Designing a nanobody against an Enterobacter FimD/PapC C-terminal domain-containing protein

Target, the FimD/PapC C-terminal domain-containing protein from Enterobacter: MGYRQIATRAGNDIAGILRTPAGTPPLGAIVHLLESDQQIGMVADEGHVWLGAVEPEQQFRVTWGDNQQCRFSLPSHLENSMQLILPCQ

Starting nanobody, numbered sequentially along the chain: QVQLQESGGGLVQAGGSLRLSCAASGRTSGSRINGWFRQAPGKEREFVAAINWGRGSTNYADSVKGRFTISRDNAKNTVYLQMNSLKPEDTAVYYCAALAPVGRSEARLYWGQGTQVTVSS

Computed backbone of the complex, before any changes:
């Protein structure tokens, strides 16, 4: 039996703060699942994001403006309502 | 669950104005951000404007700064996009977006169905 998905409600919920080398993605930037390109979130003031139904090591792309983007990954350990600082490069 | 209903699109002459509305219904608590996006034929959907309901902070695409204004009416759960000095390149389907809670600690991105704005020269 695989242990890759032991989520009781399709993954975890996390709160994060995205950081880029230049600061944060702007208010309104869109968060996509990297693999499917599904749009699953939007960046709030000061880089804050809230993401639900996410899994460890899952990867994301954040887009804004004309061709501006960065990528981030979740850590290997997640708990519901976990608060994270997430480098977006 | 949240439902978004857009209105106010249509045909307008260049230099004219339109006001788009996006009414939200359903459960909304926690972080609340609304945005407007647009998609012209053959192009990817692009960001236009966003507003944080609590703080009132806003962000605009460079192409619309000074011409478009996003605002909200808290009593009506409605977000507006005032579009002035419209240009043919503003022609697109405009989509309202909302980041809203859907349960215990999850937030989800919701989209409206889109409303067509056509600016004739």
């Amino acid at each position: 039996m695989g242990y890759r998905q032991i989520a009781t409600r399709a993954g975890n919920d996390i709160a994060g703060i995205l950081r880029t080398p230049a600061g944060t993605p702007p208010l309104g930037a869109i968060v996509h699942l990297l693999e499917s390109d599904q749009q699953i979130g939007m960046v709030a003031d000061e880089g804050h994001v809230w993401l639900g139904a996410v899994e460890p090591e899952q990867q994301f792309r954040v887009t804004w403006g004309d061709n501006q983007q960065c990528r981030f990954s979740l850590p290997s350990h997640l708990e519901n309502s976990m608060q994270l600082i997430l480098p977006c490069q | 669950q949240v439902q978004l209903q857009e209105s106010g699109g249509g045909l307008v002459q260049a230099g004219g104005s339109l006001r788009l509305s996006c009414a939200a219904s359903g459960r909304t608590s926690g972080s609340r951000i609304n945005g407007w996006f647009r998609q012209a034929p053959g192009k990817e959907r692009e960001f236009v404007a966003a507003i944080n309901w609590g703080r009132g902070s806003t962000n605009y695409a460079d192409s619309v700064k000074g011409r478009f204004t996003i605002s909200r009416d808290n009593a009506k759960n409605t977000v507006y996009l005032q579009m002035n000095s419209l240009k043919p390149e503003d022609t697109a389907v405009y989509y309202c977006a909302a980041l809203a809670p859907v349960g215990r600690s999850e937030a989800r991105l919701y989209w409206g169905q889109g409303t067509q704005v056509t600016v004739s020269s």

All structures and binding outcomes here are computed predictions, not measurements.

The first design swaps S31T in the binder's CDR1 and L109T in its CDR3. Of this variant and the starting sequence, our reference, the better predicted binder is the reference. Threonine adds a methyl group at 31 and replaces a greasy side chain with a smaller, polar one at 109. Neither molecule settles into a reliable pose on the target, so contacts cannot explain the difference.

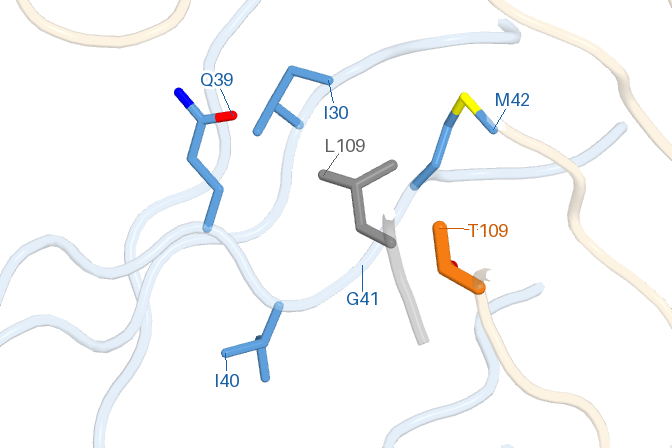
L109T with target residues I30, Q39, I40, G41 and M42; in the close-ups, the old side chain is gray, the new one orange and the target's residues blue. Only one of the repeated predictions is pictured each time, with dashes for its possible hydrogen bonds; some don't hold up in repeat predictions, and the text doesn't count them.

The next design makes one swap in CDR1, I33R. In this model, it appears to leave the nanobody worse at binding. A compact hydrophobic residue becomes long and charged, but the pose is uncertain before and after, so we cannot say what either touches.

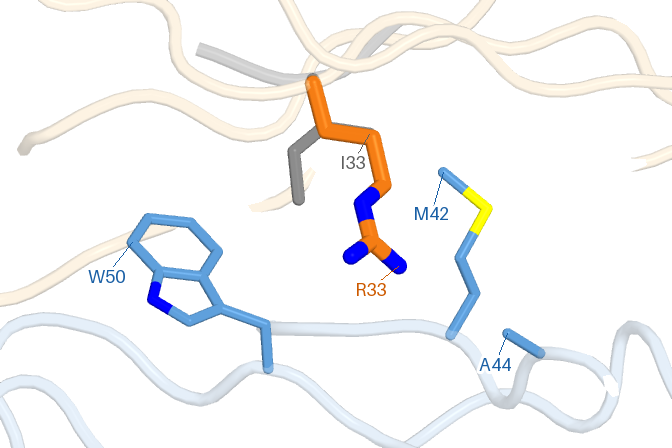
I33R with target residues M42, A44 and W50, the old binder laid onto the new pose.

Were the binder to take on N52H in CDR2 and A97M at the base of CDR3, the predicted result would be a loss of binding. Both swaps add bulk, but with no trustworthy pose there are no contacts to account for the loss.

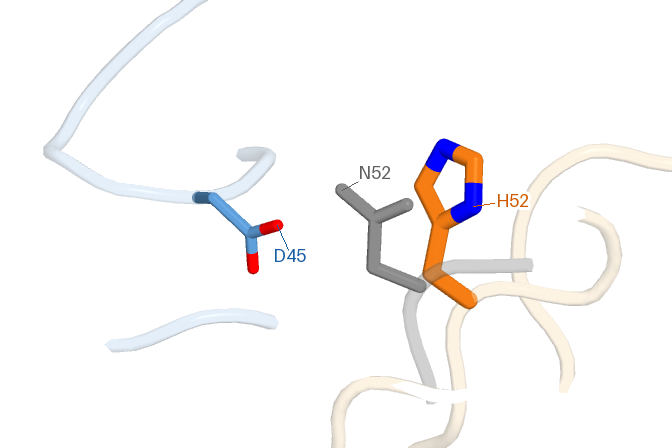
N52H with target residue D45.

Now comes S57W, in CDR2. Between this variant and the reference, the prediction favors the reference. Tryptophan offers much more surface to bury than serine, yet the binder still finds no dependable placement, and the cause of the decline is unclear.

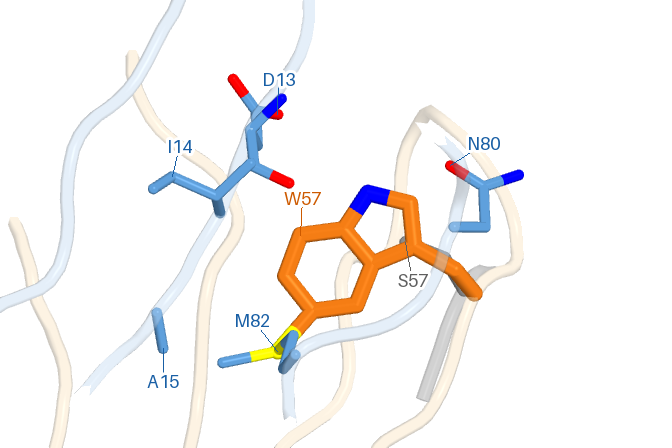
S57W with target residues D13, I14, A15, N80 and M82, the old binder laid onto the new pose.

Two CDR3 swaps follow, G103S and R108D. Together they appear to improve binding in the model, and a credible pose emerges. The binder's S103 only grazes the target's D13, while D108 makes no consistent contact. Serine may restrain the loop, and the charge reversal may suit the target better, but these sparse contacts cannot apportion the credit. Both swaps enter the new reference.

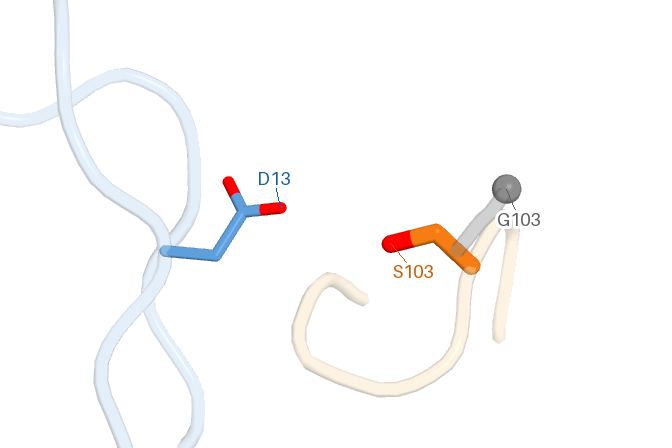
G103S with target residue D13.

With E106S, also in CDR3, the expected result is a large improvement in binding. The old glutamate forms a salt bridge with the target's R9 and rests against G52, but it also sits near D13, another negative charge. Serine instead lies against D13 and hydrogen-bonds to it. Elsewhere, the binder's S103 gains a hydrogen bond to D13, its S105 meets the target's I14, and its L99 meets the target's W50. Removing bulk and repulsion probably lets the loop settle, which would be worth more than the lost salt bridge. This design becomes the reference.

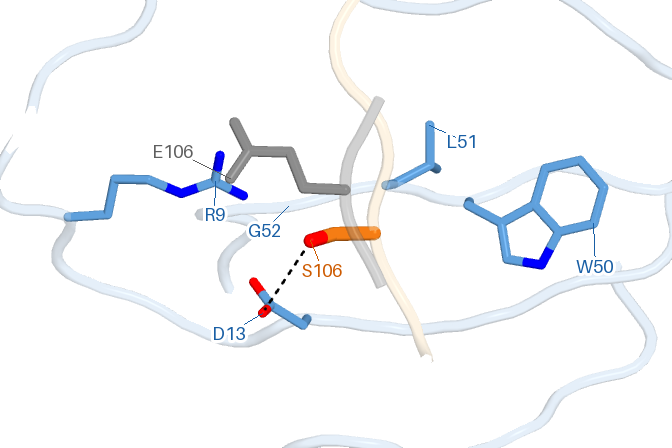
E106S with target residues R9, D13, W50, L51 and G52.

The next design pairs R104N with A107Q in CDR3. Of the two binders, the reference is predicted to be far better. Its R104 brushes the target's W50, and its A107 brushes I40 and W50. In the variant, N104 has no lasting contact and Q107 presses on W50, while the binder loses the packing of F37 on M42, L99 on W50 and S105 on D13. Glutamine may be wedging the surfaces apart, although losing the arginine could matter too.

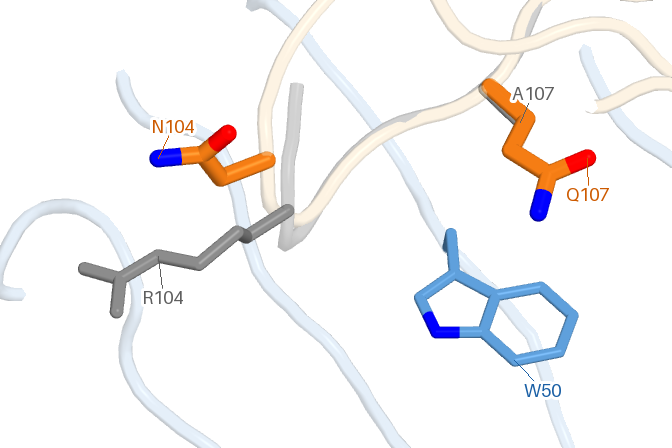
A107Q and R104N with target residue W50.

In this model, the CDR1 swap R32Y leaves the nanobody about as good at binding as before. Arginine and tyrosine both lie against the target's W50. Each has a broad, flat group suited to an indole ring, which suggests that this contact does not need a positive charge. The reference keeps R32.

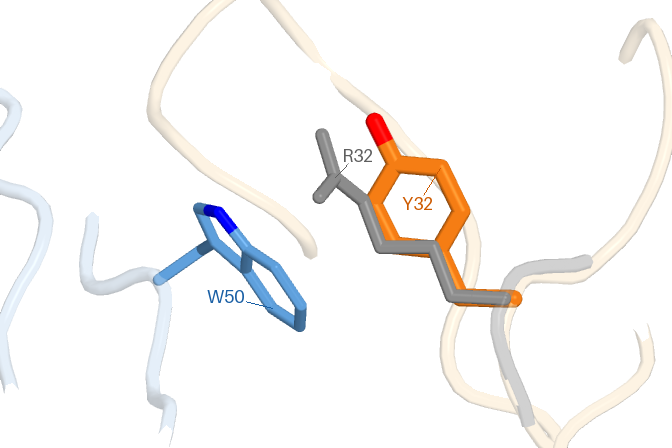
R32Y with target residue W50.

Were the binder to adopt R32D in CDR1 and S103V in CDR3, the prediction is a large loss of binding. The short aspartate gives up the contact with the target's W50. Valine has no hydroxyl to continue the serine's hydrogen bond to D13, and touches the target's R9 instead. The binder's S105 also comes away from D13 and I14. Each swap removes an interaction, so either or both could be responsible.

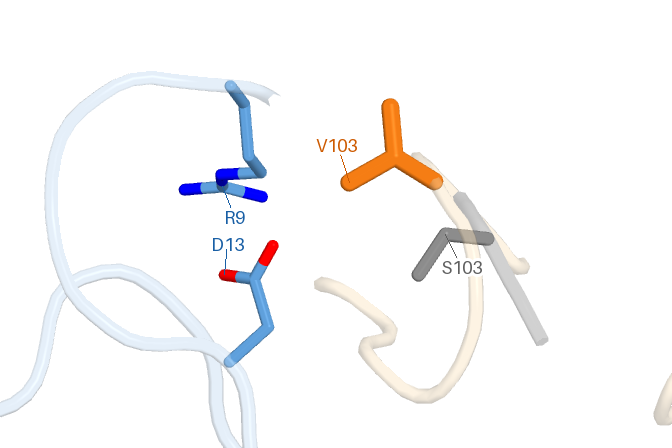
S103V with target residues R9 and D13.

Next is L99E, alone in CDR3. Here the reference is the better predicted binder by a wide margin. Leucine covers the target's G41, M42 and W50, whereas glutamate keeps only M42. This patch is largely nonpolar, so a carboxylate would probably give up its water with little in return. Because the swap comes alone, it is good evidence that position 99 matters.

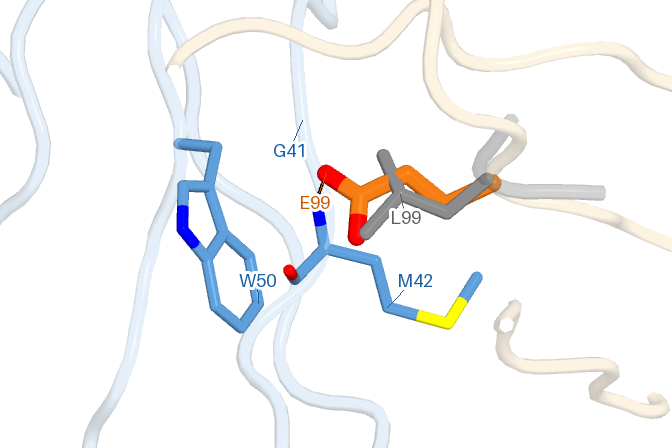
L99E with target residues G41, M42 and W50.

The combination of I33Q in CDR1 and L109R in CDR3 appears to make modelled binding much worse. In the reference, the binder's I33 nestles against the target's L27, M42 and A44, and its L109 lies along Q39, I40, G41 and M42. The variant no longer has a reliable pose. Both swaps put polar groups on mostly hydrophobic surfaces, a plausible cause, though their effects cannot be separated.

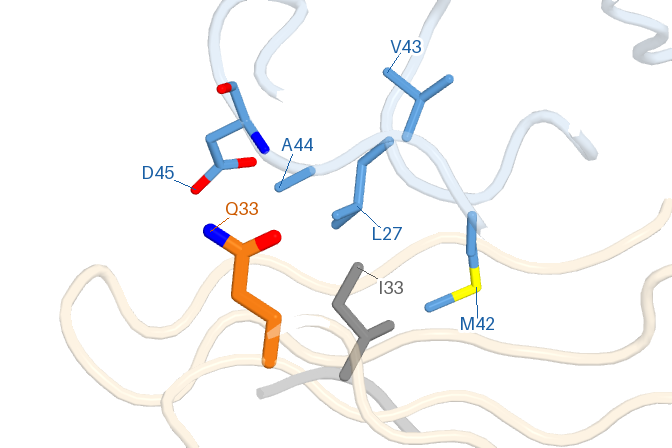
I33Q with target residues L27, M42, V43, A44 and D45.

If the binder takes on P101R and S106G in CDR3, the predicted result is better binding. Neither proline nor arginine at 101 holds a contact with the target. Glycine at 106 gives up the hydrogen bond to the target's D13 and lightly touches D13, W50, L51 and G52, while the binder's L109 loses M42. These contacts do not explain the gain; one possibility is that removing proline and adding glycine lets the loop fit more comfortably. The serine's hydrogen bond is evidently dispensable in this setting. Both swaps are carried into the reference.

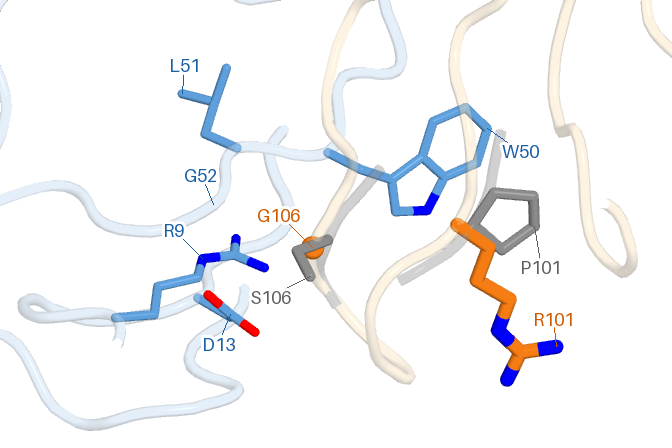
S106G and P101R with target residues R9, D13, W50, L51 and G52.

Another design combines R32Y in CDR1 with L99Y in CDR3. Of variant and reference, the reference is expected to bind better. Y32 stays on the target's W50, and Y99 keeps the leucine's partners, G41, M42 and W50, adding a hydrogen bond to the W50 backbone. The binder's I33 also reaches V43, and its A107 forms a backbone hydrogen bond with W50. However, the binder's R55 leaves the target's D45, and its D108 loses a salt bridge that the reference makes with R9. Since R32Y alone was neutral on an earlier reference, the likelier cause is the larger ring at 99 shifting the binder. New contacts need not add up to a better interface.

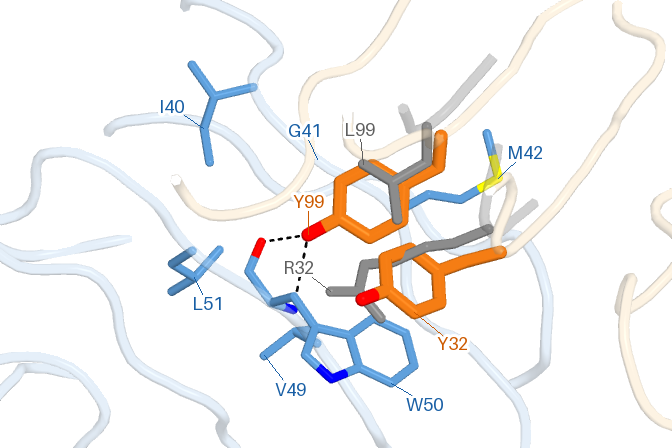
L99Y and R32Y with target residues I40, G41, M42, V49, W50 and L51.

In this model, R32Y together with the CDR3 swap L109Q leaves the nanobody far worse at binding. The reference has R32 on the target's W50 and L109 along Q39, I40 and G41, but the variant cannot be placed with confidence. The earlier tolerance of R32Y points suspicion at L109Q. Threonine, arginine and glutamine at 109 all appear in designs predicted to be poorer, consistent with a need for hydrophobic packing, although none is tested alone.

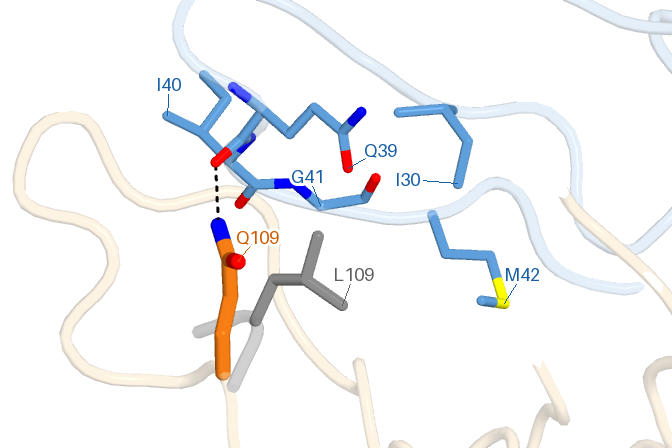
L109Q with target residues I30, Q39, I40, G41 and M42.

Were R32Y joined instead by A107K in CDR3, the computed result would be a steep loss of binding. Alanine lightly touches the target's R9, I40, W50, L51 and G52. Lysine leans on W50, and Y32 no longer holds that ring. The binder's L109 regains M42, but its L99 loses G41, its S103 loses the hydrogen bond to D13, and its S105 loses I14. As with glutamine, a long side chain at 107 seems to crowd a tight space, though both observations involve a second swap.

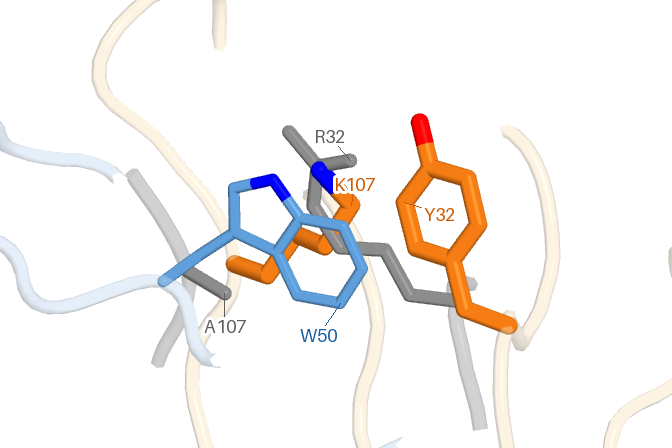
A107K and R32Y with target residue W50.

Then come N52D in CDR2 and V102E in CDR3. Neither this variant nor the reference is clearly the better predicted binder. N52 rests on the target's L27 and hydrogen-bonds to D45; aspartate keeps L27, lies against D45 and bonds to its backbone. V102 skims the target's R9 and D13, whereas glutamate packs against R9. The binder's R55 gains a hydrogen bond to H48, its S57 packs on D45, and its L109 reaches M42. These gains may be offset by placing an acid beside D45. The reference stays.

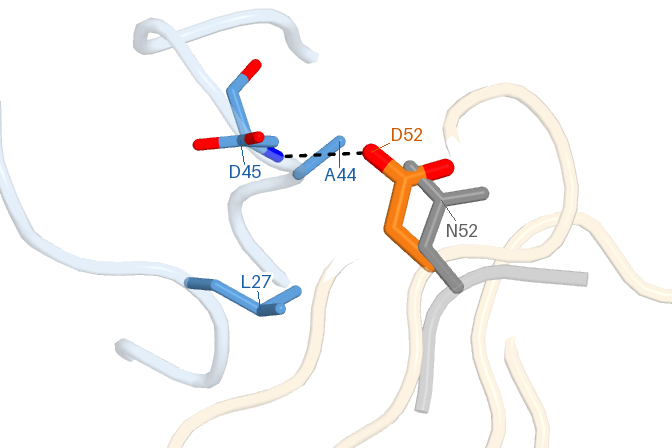
N52D with target residues L27, A44 and D45.

The best design overall carries P101R, G103S, E106G (by way of serine) and R108D, all in CDR3. It has a confidently modelled interface and is predicted to bind far better than the start.

Its sequence is: QVQLQESGGGLVQAGGSLRLSCAASGRTSGSRINGWFRQAPGKEREFVAAINWGRGSTNYADSVKGRFTISRDNAKNTVYLQMNSLKPEDTAVYYCAALARVSRSGADLYWGQGTQVTVSS

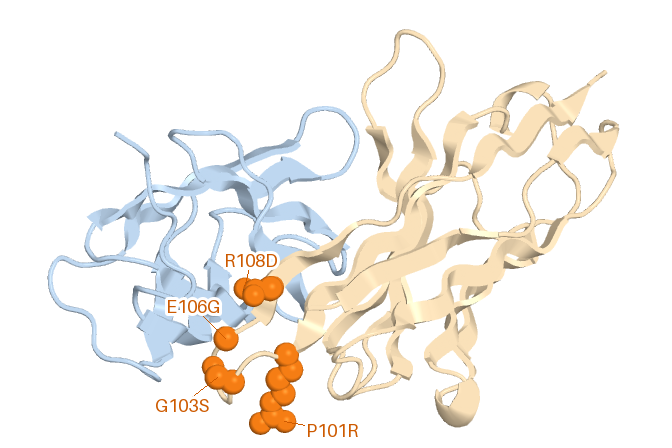
The whole final complex, with the target pale blue, the binder pale orange and the side chains that differ from the start as orange spheres.

The predictions favor a binder that covers the target's L27, I40, G41, M42, A44 and W50 with medium-sized hydrophobic side chains. Leucine at binder position 99 has the most direct support, followed by I33 and L109. Position 32 accepts a broad side chain against W50, with arginine and tyrosine performing alike when compared directly. The framework contributes as well, with the binder's F37 on I30 and M42 and its R45 and W111 hydrogen-bonding to Q39, though these positions are never varied.

Around the target's D13, the predictions favor small, uncharged residues: serine at 103 for a hydrogen bond, serine at 105 to lie along D13 to A15 and pair with the L51 backbone, glycine or serine at 106, and alanine at 107. Polar partners complete the modelled interface, with the binder's D108 opposite R9, N52 and S57 bonding to D45, and R55 paired with E46. The changes to avoid are an acid at 106 beside D13, charged or polar replacements at 33, 99 and 109, and, more tentatively, a short acid at 32, valine at 103 or extra bulk at 99 and 107.